Mutating an antibody Fv against a Burkholderia multiubiquitin domain-containing protein

The binder covers a surface of beta strands and adjoining loops on a multiubiquitin domain-containing protein from the Burkholderia cepacia complex. Hydrophobic, polar and acidic side chains lie side by side across this face.

Target sequence: MNQTGTEAAETLRPEQHKVYVNTEEKIVEGKFLAFQEVVKLAFPDGPFGDRIVYSVLYHYEHETQEYTLDKGQKVEVRNGMVFDVDNADRS

Starting Fv: VH: EVQLVQSGAEVKKPGESLKISCKGSGYTFTKFYIGWVRQMPGKGLEWMGIIYTFINGARYSPSFQGQVTISADKSISTAYLQWSSLKASDTAMYYCARRKGPSGKFLFWGQGTLVTVSS VL: DIQMTQSPSSLSASVGDRVTITCRASQSISNFLNWYQQKPGKAPKLLIYAASNLQSGVPSRFSGSGSGTDFTLTISSLQPEDFATYYCQQSNNSPYTFGQGTKVEVK

The two are predicted to dock like this:
């Protein structure tokens, strides 16, 4: 049996947003991203531990201001957000 | 190997336009940001701004906002720094440097482009 | 903008000396502080990133320490090739400001 319908062009679902994490496009769901969620998007395999410090910077697509997302915080997600994530050993 | 090769030195007069370039090679251009740094004669390093190469989006230090244009052409792996009307105070060495992430790992730098603006 | 203040602005030292350069931020930058070396006519060279991490290929006589607002670069035994100007740079917040530099000269 042949379906005669055309498959719709791929679009974001209502709760999905396109963001960039360390230059890579990510599709995320929900209204907020927590610090640790952004870290996992950038470094899914770590490293993790008490001696590893992560830094998260972000900006909104149409704003010139950059912000820091601190551990224990979350940020409202918008399409086109850019996240920069890095780590260092605290030693 | 990663290289950033900048365009050659420029001697210009006040009021002239100028566009200098920074060509990246040995890596995927859109996976890293390119920053621009000014060093006036005998002075220290000044952060000018950065190009987010994957979206061709520039961000500027407040003191350089509106003074220069930062751009990129990802089809030729090249970032640009551009003036519409040079001033004598624009005389400086200009460096490009590759950045990824907040740690500010500017490990790779261009050789510099000397711009001389004299009346 | 975060102001970065280096001390001293210059110093004279002999080969073999222990050299200490300090950098103070006008507000906390956590440990997101880099150190660069620059020789005349050359681009800056990254030495230390994130306050204390030695960049690959940089001699172990270089070390960095500090967090928050107060940071130190140390050269444990100065070598002839270490006469240069040193810059700190914060990478916590845009604009990523540099210190004014510290020139290390032969005594």
């Amino acid at each position: 049996m042949n379906q005669t319908g055309t498959e719709a062009a791929e679009t974001l679902r209502p709760e999905q947003h396109k963001v960039y994490v360390n230059t890579e496009e990510k599709i995320v769901e929900g209204k907020f991203l927590a610090f640790q969620e952004v870290v996992k998007l950038a470094f899914p395999d770590g490293p993790f531990g008490d001696r590893i410090v992560y830094s998260v910077l972000y900006h909104y697509e149409h704003e010139t201001q950059e912000y820091t997302l601190d551990k224990g915080q979350k940020v409202e997600v918008r399409n086109g957000m850019v996240f920069d994530v890095d780590n260092a050993d605290r030693s | 190997e990663v290289q950033l090769v900048q365009s050659g030195a420029e001697v210009k007069k006040p009021g002239e336009s100028l566009k200098i370039s920074c060509k990246g090679s040995g890596y995927t251009f859109t996976k890293f940001y390119i920053g621009w740094v000014r060093q006036m004669p005998g002075k220290g390093l000044e952060w000018m701004g950065i190009i987010y190469t994957f979206i061709n989006g520039a961000r500027y230090s407040p003191s350089f906002q509106g003074q220069v244009t930062i751009s990129a052409d990802k089809s030729i792996s090249t970032a640009y720094l551009q003036w519409s009307s040079l001033k004598a105070s624009d005389t400086a060495m200009y460096y490009c440097a590759r950045r990824k992430g907040p740690s500010g790992k500017f490990l790779f730098w261009g050789q510099g482009t000397l711009v001389t603006v004299s009346s | 903008d975060i102001q970065m203040t280096q001390s001293p602005s210059s110093l004279s030292a002999s080969v073999g000396d222990r050299v200490t350069i300090t950098c103070r931020a006008s507000q906390s930058i956590s440990n997101f502080l880099n150190w660069y070396q620059q020789k005349p006519g050359k681009a800056p060279k990254l030495l230390i990133y994130a306050a204390s991490n030695l960049q690959s290929g940089v001699p172990s006589r270089f070390s960095g320490s500090g967090s928050g607002t107060d940071f130190t670069l140390t050269i444990s035994s100065l070598q002839p090739e270490d006469f240069a100007t040193y810059y700190c740079q914060q990478s916590n917040n845009s604009p990523y400001t540099f210190g004014q530099g510290t020139k290390v000269e032969v005594k």

All structures here are computed, as is each judgment that a mutation strengthens, weakens or preserves binding; nothing is measured. Binder residues carry H: or L: for the heavy or light chain, and target residues have no prefix. Numbering is sequential along each chain.

Trial 1. Here H:K100->Q lowers predicted binding relative to the starting Fv, the first parent sequence. The CDR-H3 lysine only grazes N22 and D86, and the glutamine cannot be placed reliably. Losing a positive charge near an aspartate may be the cost.

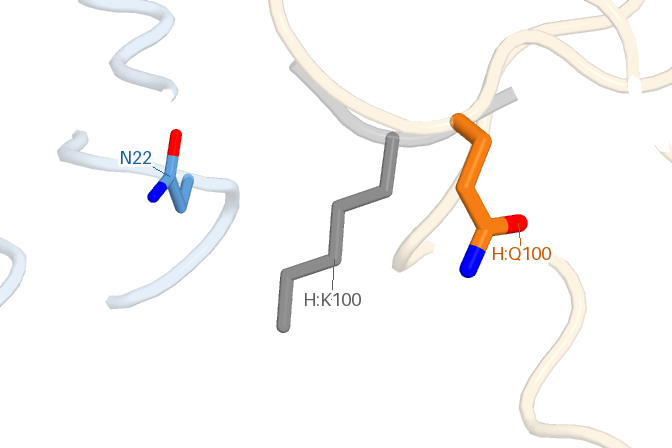
H:K100->Q near N22, with the old side chain gray, the new one orange and target residues blue. These views use one predicted model apiece and draw its polar contacts as dashes; some don't hold up in repeat predictions, and the text doesn't count them.

Trial 2. With L:F32->R in place, modelled binding stays about level. In CDR-L1, packing against S55 gives way to a hydrogen bond with S55 and a salt bridge with D70. Hydrogen bonds also appear from H:K31 to T23 and from the L:N92 backbone to T68. These gains may only offset the lost ring, and the mutation is set aside.

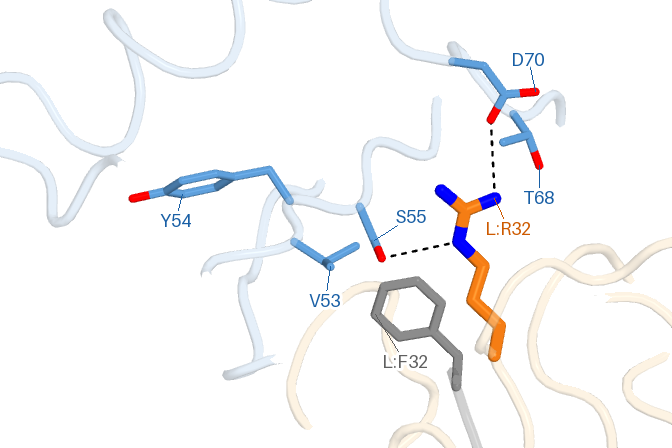
L:F32->R with V53, Y54, S55, T68 and D70.

Trial 3. Variant H:Y52->I is predicted to be a weaker binder. The CDR-H2 tyrosine rests against H59 and V82 and hydrogen-bonds to E66. Isoleucine has no dependable pose, but its short, branched side chain probably cannot cover the same surface.

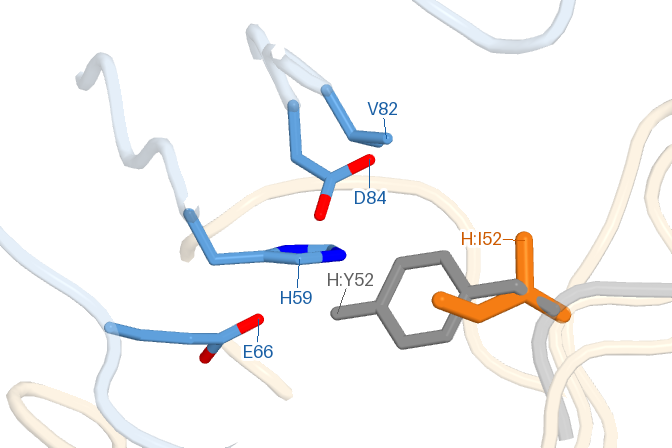
H:Y52->I with H59, E66, V82 and D84.

Trial 4. Here H:F54->L reduces computed binding. This CDR-H2 ring lies on a largely hydrophobic patch formed by Y20, T23 and V82. The leucine's placement is uncertain, though the result suggests that the patch needs a broad, flat ring as well as hydrophobicity.

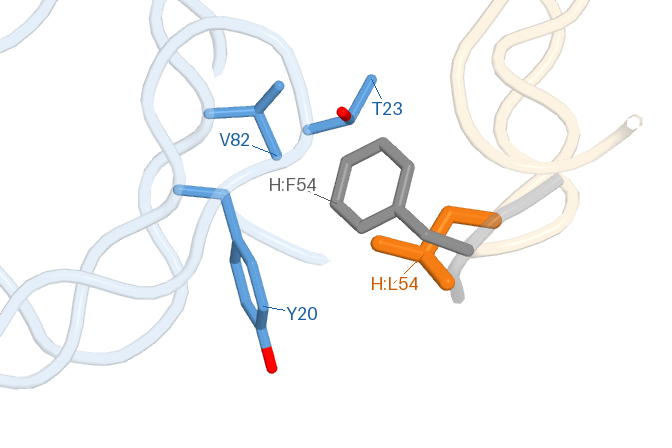
H:F54->L with Y20, T23 and V82.

Trial 5. With H:P102->K in place, predicted binding falls. The CDR-H3 proline nestles among S55, L57, D84, V85 and D86, while lysine yields no trustworthy pose. A compact, rigid residue seems to matter more here than a charge complementary to the aspartates.

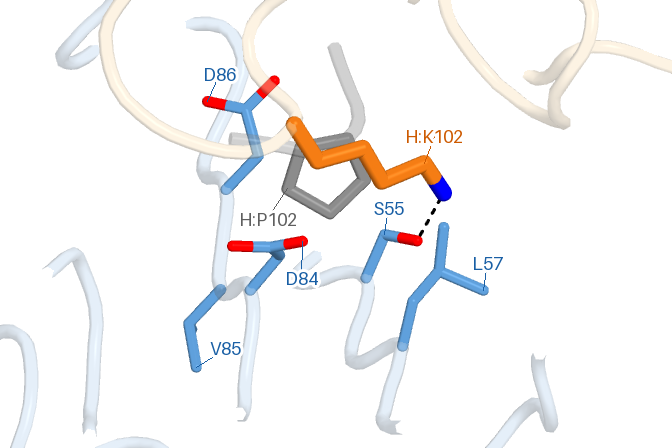
H:P102->K with S55, L57, D84, V85 and D86.

Trial 6. Variant H:T30->Y behaves as a poorer binder in the model. The CDR-H1 threonine just brushes T23, and the tyrosine's position is unresolved, so the contacts do not explain the loss. The parent sequence is still the starting Fv.

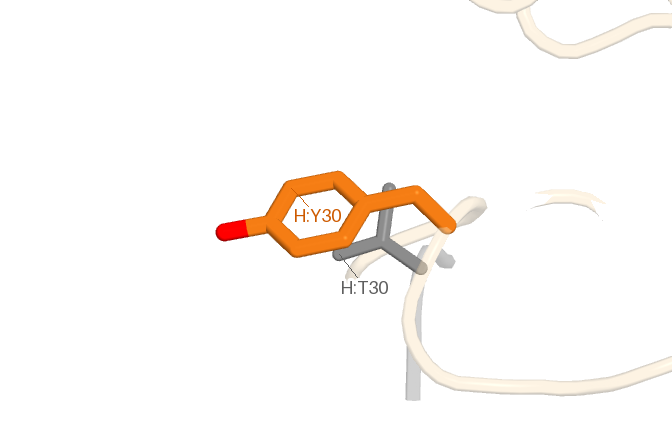
H:T30->Y, with no target residue close enough to draw.

Trial 7. Here H:F106->R raises predicted binding and enters the parent sequence. Neither residue holds a steady target contact from this CDR-H3 position, but its neighbours change. H:K100 now packs against N22, the H:G101 backbone hydrogen-bonds to D84, and H:K105 forms a salt bridge with D86, while H:P102 loses V85. The benefit looks indirect, perhaps arising from loop shape or added positive charge near an acidic surface.

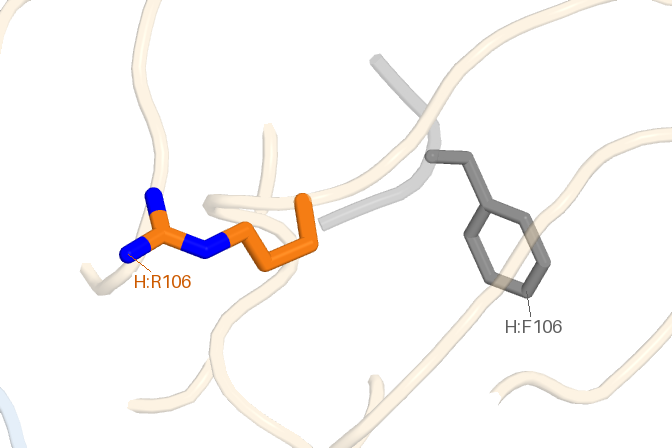
H:F106->R, with the old binder laid onto the new pose and no target residue near enough to draw.

Trial 8. With H:G101->H in place, computed binding falls sharply. Glycine's backbone hydrogen-bonds to D84, whereas histidine cannot be positioned with confidence. This close approach of CDR-H3 probably leaves no room for a bulky side chain, or requires glycine's backbone freedom.

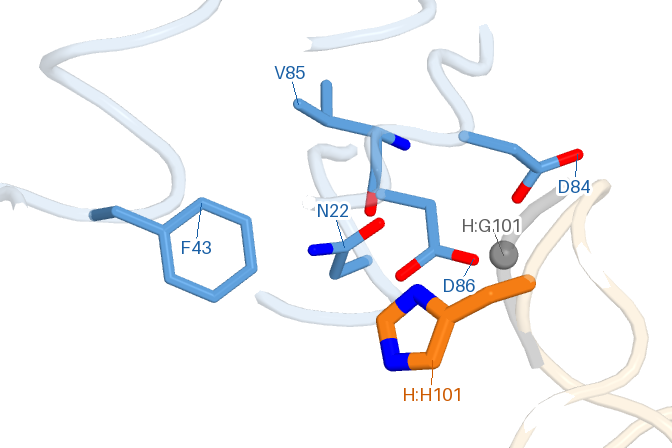
H:G101->H with N22, F43, D84, V85 and D86.

Trial 9. Variant L:N31->E is predicted to be a greatly improved binder and becomes the parent sequence. The CDR-L1 asparagine's hydrogen bond to the D89 backbone is replaced by glutamate packing against V53. L:N92 gains a hydrogen bond to S55, while H:K105 loses its links to D86 and the N87 backbone. Attraction to nearby R90 might contribute, but the contacts do not account for so large a gain.

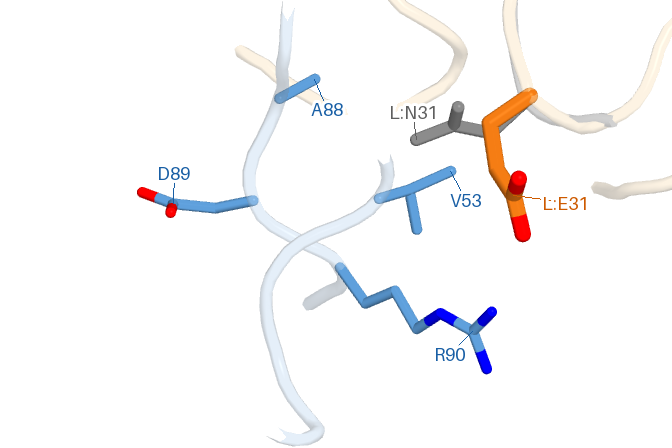
L:N31->E with V53, A88, D89 and R90.

Trial 10. Here H:R99->W lowers modelled binding. The CDR-H3 arginine forms a salt bridge with D84, and tryptophan finds no lasting contact. H:R59 gains packing against E66, but L:N92 loses its bond to S55. The missing charge pair is the likeliest cause.

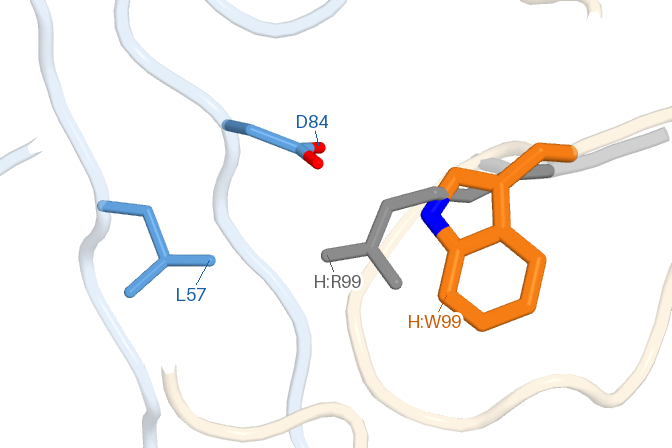
H:R99->W with L57 and D84.

Trial 11. With L:F32->R in place on the current parent sequence, predicted binding rises, and the mutation is kept. Phenylalanine here lies against V53, Y54, S55 and A88. Arginine packs against and hydrogen-bonds to S55, and pairs with D70. H:K105 regains D86 and the N87 backbone, and H:R59 shifts a hydrogen bond from H59 to the T64 backbone. Bonds from H:Y52 to E66 and from the H:S103 backbone to D86 disappear.

The same mutation is neutral in trial 2, so its value appears to depend on H:F106->R, L:N31->E or both. No variant separates these possibilities.

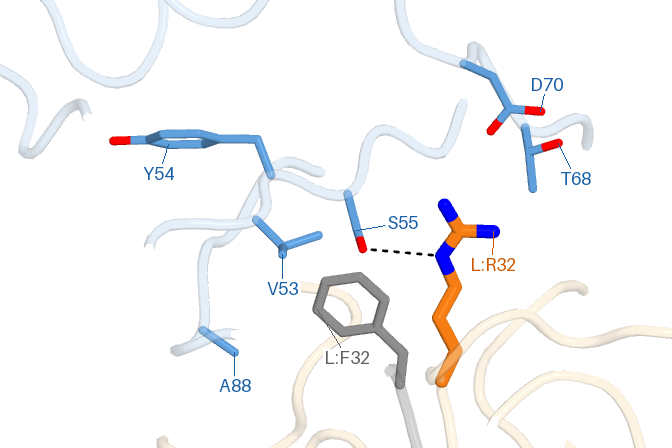
L:F32->R with V53, Y54, S55, T68, D70 and A88.

Trial 12. Variant L:N92->R is computed to be roughly equivalent to the parent sequence and is not kept. The CDR-L3 asparagine skims L57 and T68. Arginine packs against T68, hydrogen-bonds to it through the binder backbone and forms a salt bridge with D70. However, L:R32 loses D70 and H:Y33 loses its hydrogen bond to D84. The light-chain arginines seem to compete for the same carboxylate.

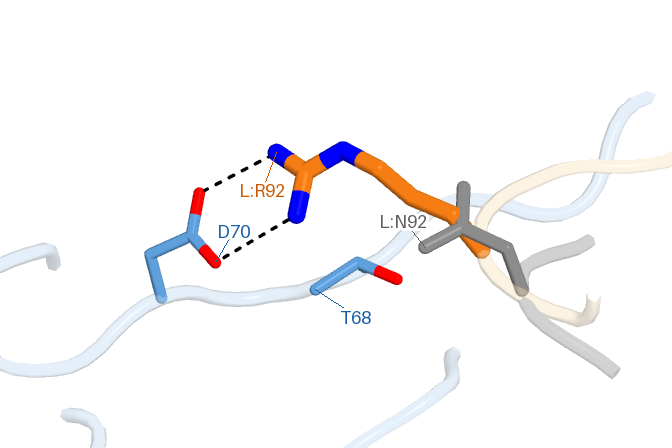
L:N92->R with T68 and D70.

Trial 13. Here H:K100->R keeps predicted binding about steady, and lysine stays. Packing against N22 becomes glancing contact with N22, D84 and D86. Taken with the glutamine result, this suggests that positive charge matters more here than exact fit.

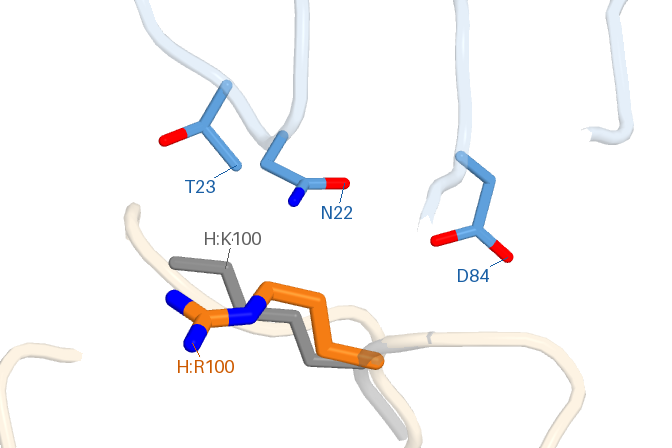
H:K100->R with N22, T23 and D84.

Trial 14. With H:K105->T in place, modelled binding drops steeply. The CDR-H3 lysine forms a salt bridge with D86 and hydrogen-bonds to the backbone and side chain of N87. Threonine, short and neutral, has no stable contact. Hydrogen bonds recovered by H:Y52, H:R59 and H:S103 apparently cannot compensate.

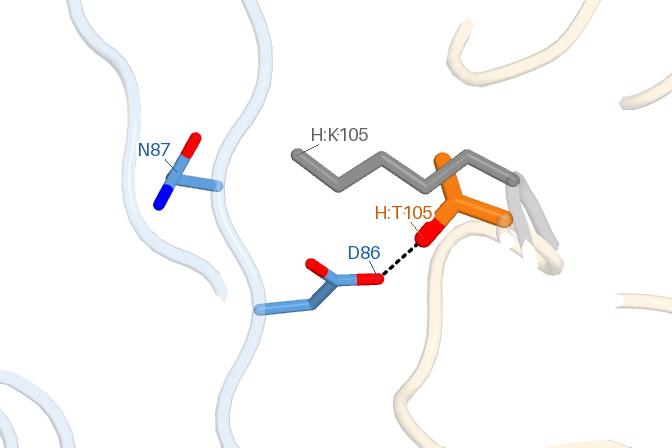
H:K105->T with D86 and N87.

Trial 15. Variant H:R59->S is predicted to be a severely compromised binder. The CDR-H2 arginine lies along H59 and T64 and hydrogen-bonds to the backbones of E63 and T64. Serine retains only the T64 contacts. Farther away, H:K105 loses its salt bridge with D86, H:S103 its packing there, and L:S94 its backbone bond to E66. The long side chain may therefore steady the wider interface.

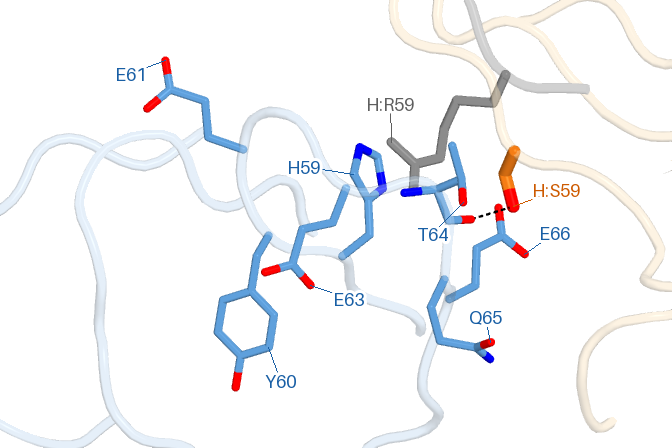
H:R59->S with H59 and loop residues including E63, T64 and E66.

Trial 16. Here L:S91->T leaves computed binding about unchanged and is not carried forward. Both residues make only marginal contact with L57 from CDR-L3, and L:S94 loses its packing against E66. The extra methyl group seems tolerated but unused.

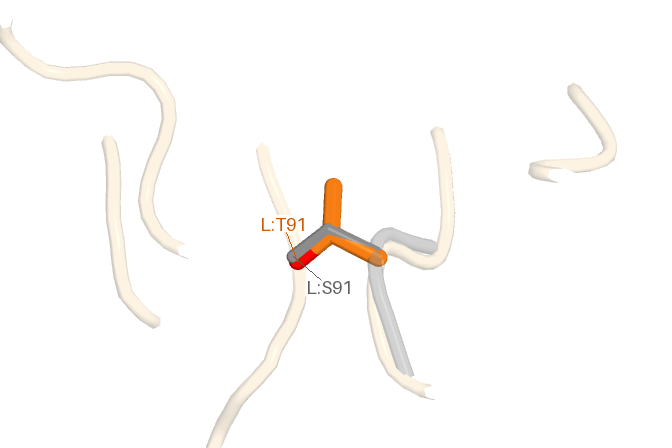
L:S91->T, with no target residue within drawing distance.

Trial 17. With L:Y49->K in place, predicted binding falls a long way. The framework tyrosine hardly reaches A88, whereas lysine forms a salt bridge with D86 and a hydrogen bond to the N87 backbone. H:K105 loses those same interactions, and H:R99 loses its salt bridge with D84. The new lysine probably disturbs the hold of CDR-H3, outweighing gains that include a salt bridge from L:E31 to R90.

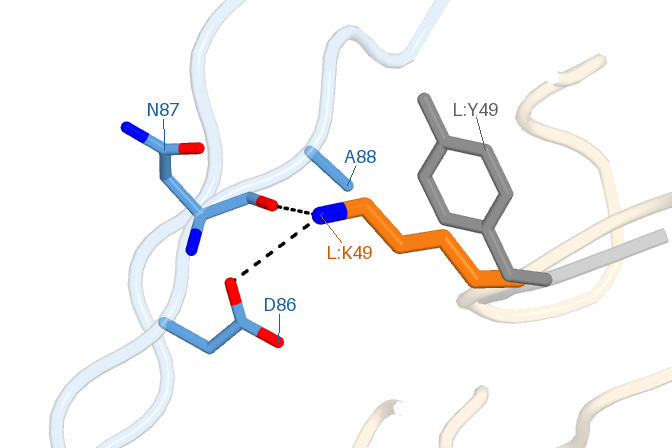
L:Y49->K with D86, N87 and A88.

The best design is the parent sequence from trial 11, H:F106->R + L:N31->E + L:F32->R. It is predicted to bind far better than the starting Fv, and its interface is modelled with confidence.

Final Fv: VH: EVQLVQSGAEVKKPGESLKISCKGSGYTFTKFYIGWVRQMPGKGLEWMGIIYTFINGARYSPSFQGQVTISADKSISTAYLQWSSLKASDTAMYYCARRKGPSGKRLFWGQGTLVTVSS VL: DIQMTQSPSSLSASVGDRVTITCRASQSISERLNWYQQKPGKAPKLLIYAASNLQSGVPSRFSGSGSGTDFTLTISSLQPEDFATYYCQQSNNSPYTFGQGTKVEVK

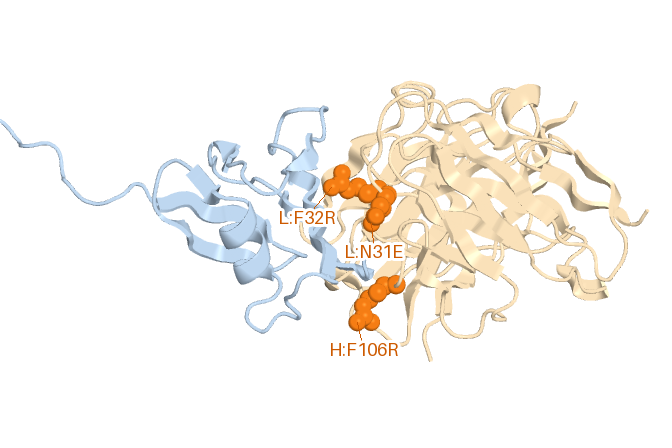
The final complex, with the target pale blue, the binder pale orange and the side chains that differ from the start as orange spheres.

The predictions favor a binder that meets the acidic strand around D84 and D86 with a positively charged CDR-H3. H:R99 pairs with D84, which H:Y33 also hydrogen-bonds, and H:K105 reaches D86 and N87. Lysine or arginine suits H:100, and H:R106 appears to help indirectly. Where the loop lies closest, the compact H:G101 and H:P102 are preferred.

In CDR-H2, the predictions favor aromatic rings at H:52 and H:54 over Y20, T23, H59 and V82, and the long H:R59 against the loop at E63 and T64. On the light chain, they favor L:E31 together with L:R32, which engages S55 and D70, while L:S94 and L:Y96 hold E66. They argue against shrinking the CDR-H2 contacts, enlarging the glycine or proline, and neutralizing the basic residues of CDR-H3. They also discourage adding a cation for an aspartate that already has a partner, which brings no predicted gain at D70 and a large predicted loss at D86.